Designing a nanobody against ferredoxin

The target is a ferredoxin, a small iron–sulfur protein that carries electrons. Its sequence is: MGKYKLEHDRPNCIGCGACAAVCPEFWEMVEDGKSDIKGAPTRSDHWQEAEFDEKDFEGNKEAADACPVNVIHITNKETGEKVI

The site centres on a loop running from Cys13 to Gly17, flanked by helical residues including Asn12, Ala18, Ala21 and Val22. The stretch from Met29 to Lys34 adjoins it, as does a patch formed by Ala66, Pro68 and Val69. Much of this surface consists of small or nonpolar side chains and exposed backbone, with charges at Glu31, Asp32 and Lys34.

The binder is a nanobody of 118 residues, and its starting sequence is: QVKLEESGGGLVQAGGSLRLSCAASGRTESLNFEGWFRQTPGKERELVAAINLVYEVTHYADSVKGRFTISRDNAKSTVYLQMNSLKPEDTAVYYCAAFDTLYIPFYWGPGTQVTVSS

Both chains are numbered sequentially, with no antibody numbering scheme. Every structure and every effect on binding described here is a computed prediction, not a measurement. Each design is made from, and compared with, the best one so far, which I call the working design. Changes are always in the nanobody.

Design 1. Asn52→Asp/Val57→Thr, both in CDR2, scores far below the working design. Asn52 normally makes a hydrogen bond to the backbone of the target's Gly15, while Val57 only grazes the target's Asp32 and Gly33. The variant cannot be placed with confidence, so its new contacts are unknown. Aspartate keeps the shape of asparagine but gives up its hydrogen-bond donor and brings a negative charge toward an acidic edge. That is a plausible cause, though the threonine may contribute.

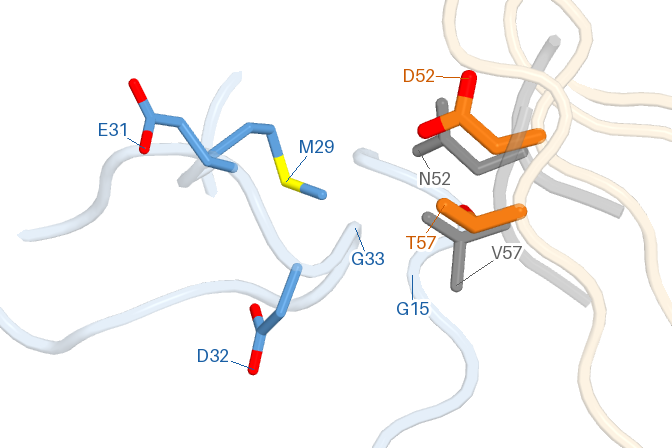
Asn52→Asp/Val57→Thr laid onto the earlier design's pose near the target's Gly15, Asp32 and Gly33, with old side chains gray, new ones orange and target residues blue. Throughout, dashed lines are the polar contacts of just the one model drawn; the text goes by what most predictions agree on, which may be fewer bonds.

Design 2. With Phe33→Tyr in CDR1, the modelled interface deteriorates sharply. The phenylalanine lies against Ile14 and Cys16 in the target's central loop, and the tyrosine version has no reliable pose. Since the only addition is a hydroxyl, I infer that the ring sits in a snug, nonpolar spot with no room or no partner for a polar tip.

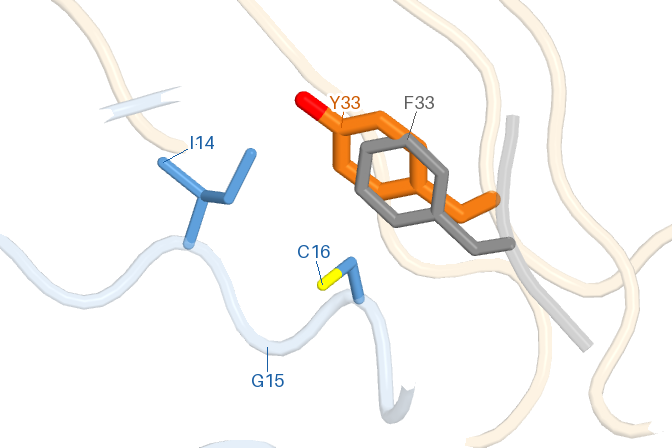
Phe33→Tyr beside the target's Ile14, Gly15 and Cys16.

Design 3. Val57→Ile/Phe99→Leu, in CDR2 and CDR3, ranks about level with the working design and is not kept. The longer Ile57 rests on the target's Asp32. Leu99 keeps the phenylalanine's contacts with the target's Gly17 and Ala18 but trades Ala21 for Cys16, and the nanobody's Asn52 picks up a hydrogen bond to the backbone of Gly33. A sizeable aliphatic group seems able to stand in for the ring at 99, unless the two changes offset each other.

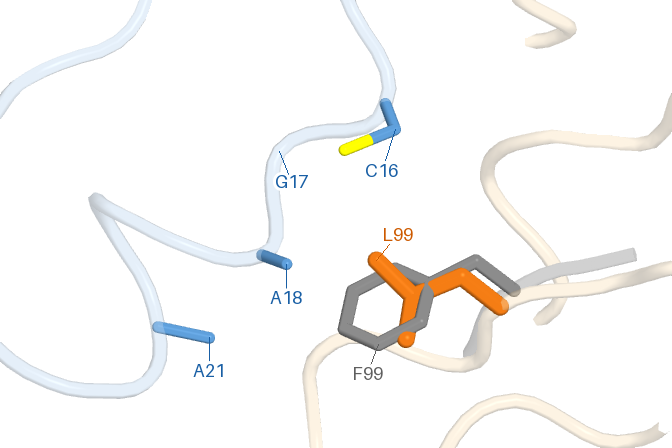
Phe99→Leu with the target's Cys16, Gly17, Ala18 and Ala21.

Design 4. His59→Arg in CDR2 leaves the prediction essentially unchanged. Like the histidine, the arginine lies against the target's Ile14, and it reaches further to touch Lys34 and make a hydrogen bond to the backbone of Asp32. That puts its positive charge close to the charge on Lys34. Repulsion may cancel what the new bond offers, and the working design keeps histidine.

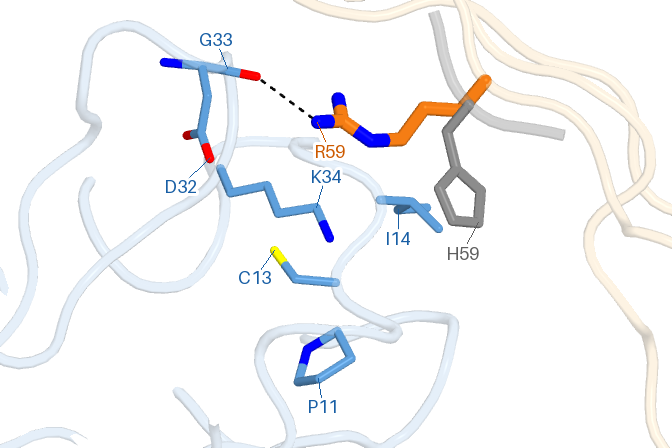
His59→Arg among the target's Ile14, Asp32, Gly33 and Lys34.

Design 5. Asn32→Ile/Thr101→Val, in CDR1 and CDR3, comes out neither ahead nor behind. The nanobody's residue 32 brushes the target's Cys16 and Gly17 whether it is asparagine or isoleucine. Thr101 has no lasting contact, and valine only just reaches the target's Ala21. Both appear too peripheral for the added nonpolar surface to be usefully buried, and neither change is kept.

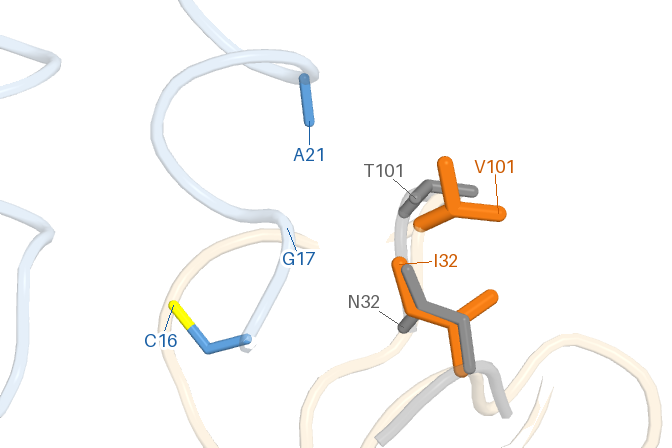
Asn32→Ile/Thr101→Val near the target's Cys16, Gly17 and Ala21.

Design 6. Tyr55→Asp/Ile104→Leu, in CDR2 and CDR3, ranks far worse. In the working design, Tyr55 spreads across the target's Met29, Val30, Glu31 and Gly33, and Ile104 meets the target's Val22. No dependable pose emerges for the variant. Replacing a broad ring with a short carboxylate beside Glu31 looks the more disruptive change, but this pair cannot separate it from the leucine.

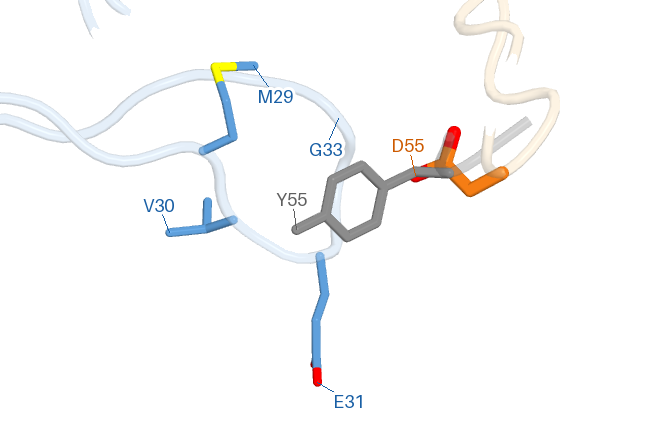
Tyr55→Asp laid onto the earlier design's pose, with the target's Met29, Val30, Glu31 and Gly33.

Design 7. Asn52→Leu comes out behind in the prediction, and its placement on the target is uncertain. Leucine is close to asparagine in size, but its side chain cannot make the hydrogen bond to the backbone of the target's Gly15. Because this change stands alone, it is direct evidence that Asn52 matters, most likely through its polar amide.

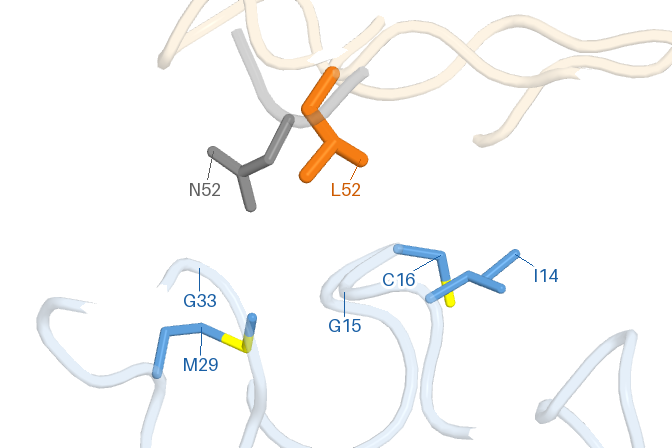
Asn52→Leu near the target's Ile14, Gly15, Cys16 and Gly33.

Design 8. Tyr55→Leu scores below the working design. The tyrosine's coverage of the target's Met29, Val30, Glu31 and Gly33 gives way to a complex too uncertain to interpret. Leucine is a good nonpolar side chain, so hydrophobicity alone is apparently not enough here, and shape may matter as well.

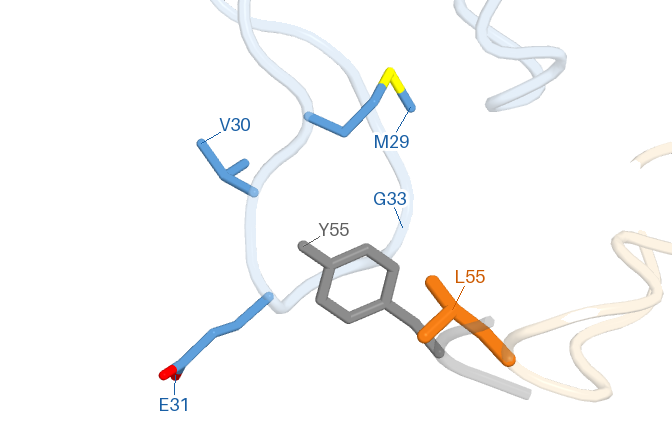
Tyr55→Leu against the target's Met29, Val30, Glu31 and Gly33.

Design 9. Asn52→Ile/Tyr55→Asp falls far behind in the prediction. It removes both the amide that bonds to the target's Gly15 and the ring that covers the stretch around Glu31, and no trustworthy pose remains. The result fits the earlier losses at these CDR2 positions, including the other design with Asp55, without telling us how much each change costs.

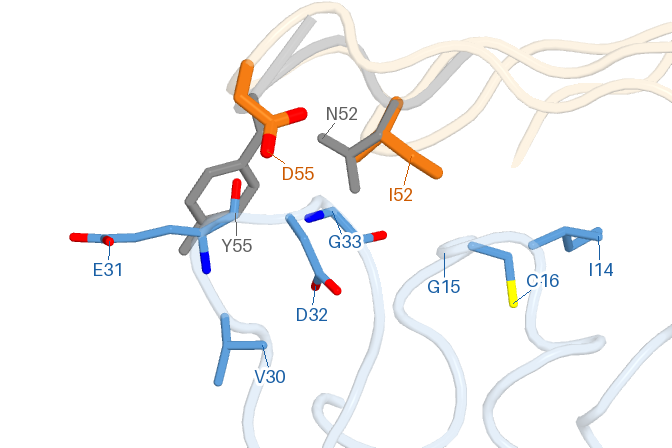
Asn52→Ile/Tyr55→Asp laid onto the earlier design's pose, near the target's Gly15, Glu31, Asp32 and Gly33.

Design 10. Tyr55→Val scores about the same as the working design. Valine retains only Gly33 from the tyrosine's footprint, but contacts appear elsewhere: the nanobody's Leu47 reaches the target's Val69, Asn52 bonds to the backbone of Gly33, and Ile104 meets Ala21. Perhaps the compact side chain lets the nanobody settle a little differently and recover what it loses, in a way that leucine does not. The ring is therefore replaceable, though without gain, and tyrosine stays.

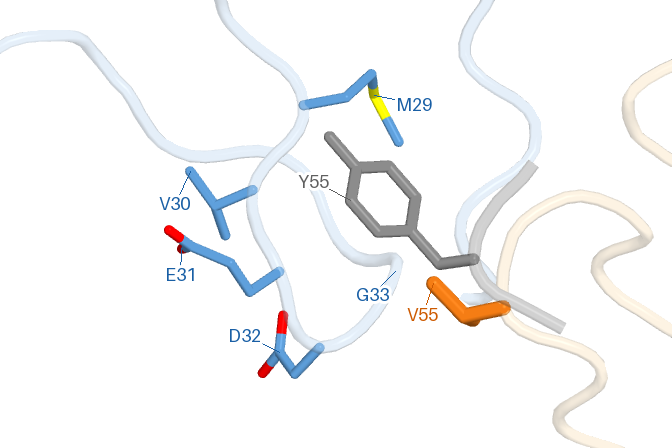
Tyr55→Val beside the target's stretch from Met29 to Gly33.

Design 11. Under Asn32→Met/Tyr55→Gln, the modelled interface deteriorates. The nanobody's Asn32 has only a marginal contact with the target's Cys16 and Gly17, whereas Tyr55 has a broad one, and neither replacement can be located reliably. Flexible, polar glutamine may offer neither the ring's surface nor valine's compact fit, though an effect of the methionine cannot be excluded.

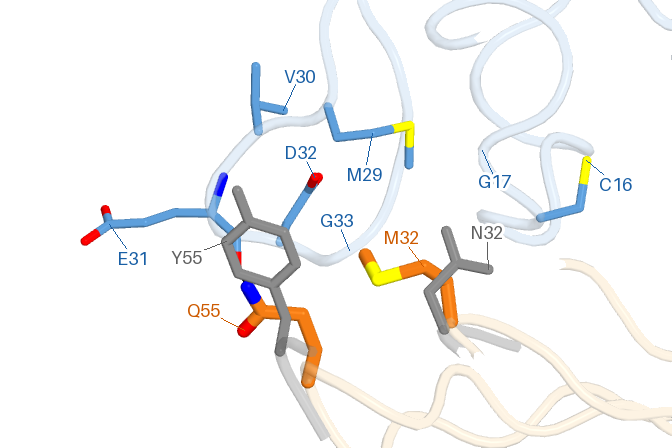
Asn32→Met/Tyr55→Gln with the target's Cys16, Gly17 and Met29 to Gly33.

Design 12. Asn32→Pro/His59→Phe ranks much worse. The original residues sit at the edge of the target's Cys16 and Gly17 and against its Ile14, respectively, and the variant yields no convincing arrangement. Proline could distort CDR1 just before the nanobody's Phe33, or phenylalanine could fit poorly where the more polar histidine and arginine are accepted. The pair does not distinguish these possibilities.

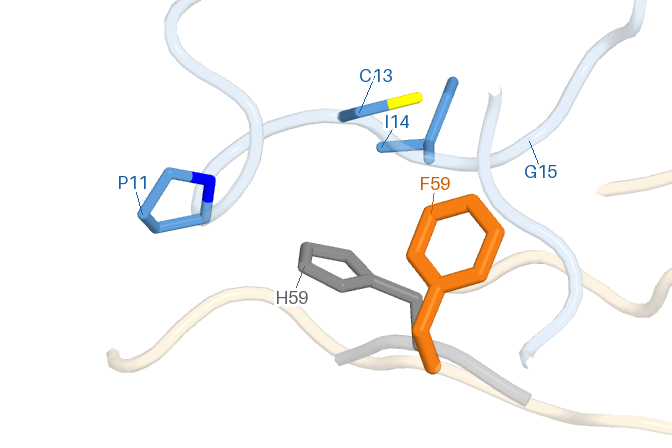
His59→Phe laid onto the earlier design's pose, near the target's Pro11, Cys13, Ile14 and Gly15.

Design 13. Phe99→Ser in CDR3 ranks worse. The phenylalanine covers the target's Gly17, Ala18 and Ala21, and with serine the pose becomes unreliable. Such small target residues leave a shallow surface for the binder to fill. Given that leucine was tolerated in Design 3, this position seems to need nonpolar bulk more than aromaticity.

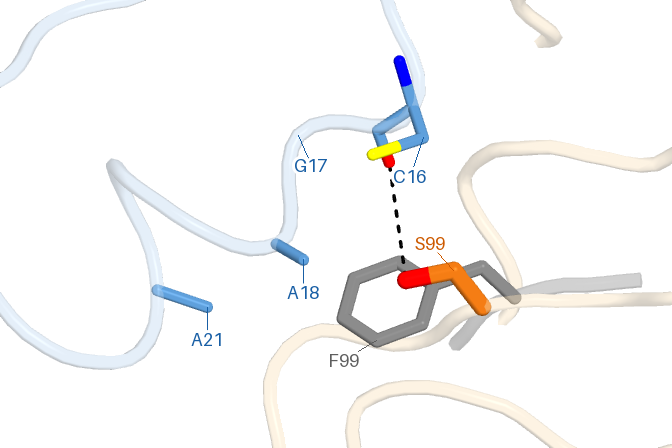
Phe99→Ser facing the target's Cys16, Gly17, Ala18 and Ala21.

Design 14. Pro105→Arg in CDR3 scores far above the working design and replaces it. Neither proline nor arginine makes a persistent contact with the target, so direct contacts do not explain the gain. The neighbours do change, with Ile104 now resting on the target's Ala21 and Phe106 adding Ala18. Removing proline may free the loop to seat these side chains better, and a positive charge may suit a target that is acidic overall, but both ideas are inferences.

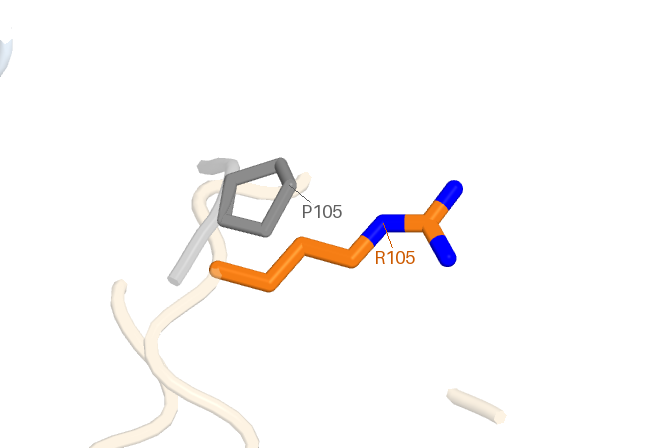
Pro105→Arg, with no target residue close enough to be drawn.

Design 15. Asn52→Ser/Phe106→Trp comes out far behind the new working design, which carries Arg105. Serine loses the hydrogen bond to the target's Gly15 and hardly reaches it. Tryptophan keeps the phenylalanine's contacts with the target's Cys16, Ala18 and Pro68 and adds a hydrogen bond to the backbone of Ala66. Elsewhere Tyr55 gains contact with Met29, while Val57 comes away from the target's Asp32 and Gly33, on which it rests in the working design. The lost Asn52 bond is a likely cost, though the larger ring could also be responsible.

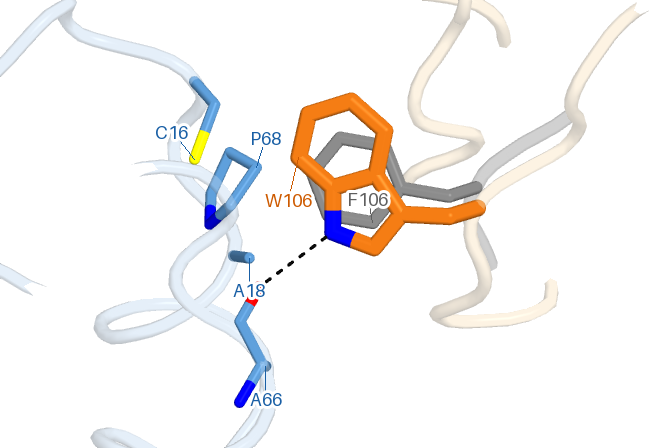
Phe106→Trp among the target's Cys16, Ala18, Ala66 and Pro68.

Design 16. Phe33→Ile/Ile104→Pro makes the modelled interface deteriorate markedly. Both replacements touch the same target residues as before: Ile14, Gly15 and Cys16 for position 33, and Ala21 for position 104. The nanobody's Asn32 gains a hydrogen bond to the backbone of Cys16, and Phe99 also reaches that cysteine. However, Leu47 loses the target's Ile14, Tyr55 loses Val30 and Val57 loses Asp32. This suggests a shift that loosens the CDR2 side, which either the smaller residue at 33 or the proline in CDR3 could cause.

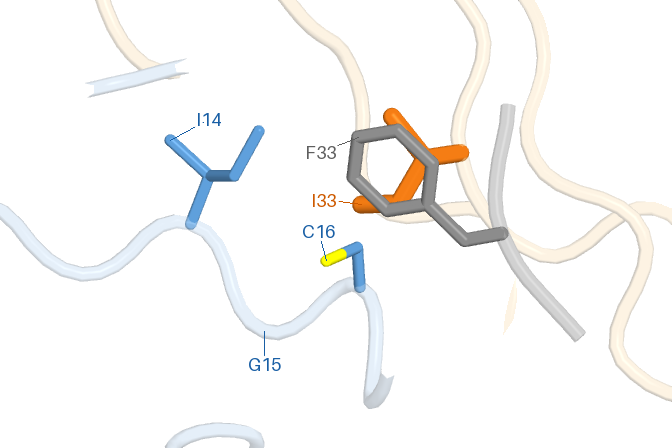
Phe33→Ile against the target's Ile14, Gly15 and Cys16.

Design 17. Ile104→Leu/Phe106→Tyr scores well below the working design, by a large margin. Leu104 still meets the target's Ala21, while Tyr106 keeps Cys16, Ala18 and Pro68 and adds a hydrogen bond to the backbone of Ala66. These contacts do not account for the loss. Both designs that bond to Ala66 fare badly, as do both with Leu104, but neither feature is tested alone. An extra hydrogen bond clearly does not guarantee a better prediction.

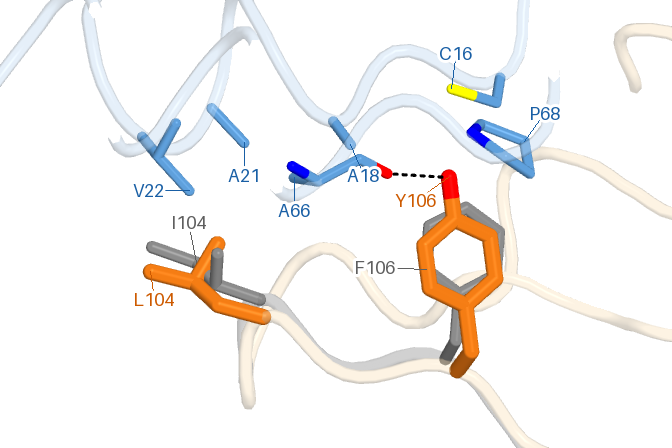
Ile104→Leu/Phe106→Tyr with the target's Cys16, Ala18, Ala21, Val22, Ala66 and Pro68.

Design 18. Val57→Ala/Tyr103→Arg, in CDR2 and CDR3, comes out ahead in the prediction and becomes the working design. Alanine only skims the target's Asp32 and Gly33, where valine rested against them, and residue 103 has no stable target contact before or after. The contacts offer no clear explanation. Less bulk at 57 may ease the fit, or another positive charge may favor the acidic target, but neither change can be credited alone.

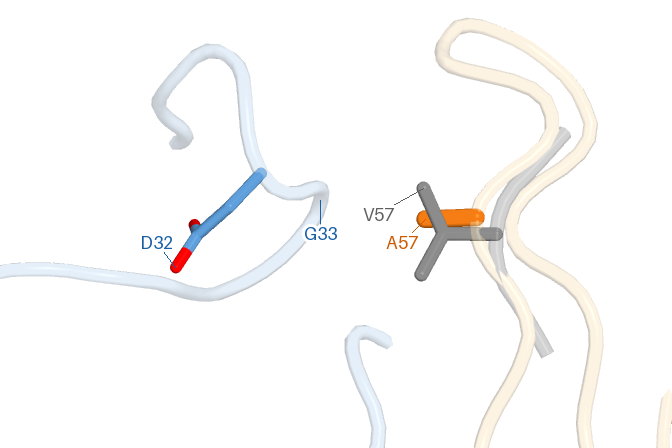
Val57→Ala beside the target's Asp32 and Gly33.

Design 18 is the best overall. It carries Val57→Ala/Tyr103→Arg/Pro105→Arg and ranks far better than the start, although its predicted interface is only moderately confident. Its sequence is: QVKLEESGGGLVQAGGSLRLSCAASGRTESLNFEGWFRQTPGKERELVAAINLVYEATHYADSVKGRFTISRDNAKSTVYLQMNSLKPEDTAVYYCAAFDTLRIRFYWGPGTQVTVSS

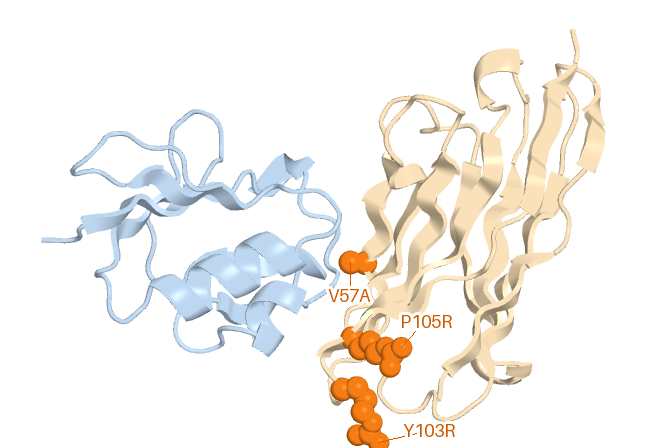
The whole final complex, with the target pale blue, the nanobody pale orange and the side chains that differ from the start as orange spheres.

What this target wants, as far as the predictions go, is close nonpolar cover over its central loop and the adjoining helix. They favor phenylalanine at the nanobody's position 33 over Ile14 to Cys16, a large nonpolar side chain at 99 over Gly17, Ala18 and Ala21, and asparagine at 52 for the backbone of Gly15. Phe106 against Cys16, Ala18 and Pro68, and Ile104 against Ala21, are worth retaining, although their replacements were only tried in pairs. The framework's Leu47 and Phe37, never varied, meet the target's Ile14 and Pro68.

At the rim, the predictions favor tyrosine or compact valine at 55, beside the target's Met29 to Gly33, and accept histidine or arginine at 59, against Ile14. They disfavor a hydroxyl on the ring at 33, replacing Asn52, serine at 99 and leucine at 55, and every design with a new aspartate in CDR2 fares badly. The gains come from outside the contact core: arginine in place of proline at 105, then arginine at 103 together with alanine at 57. The predictions thus favor preserving that core and tuning the residues around it.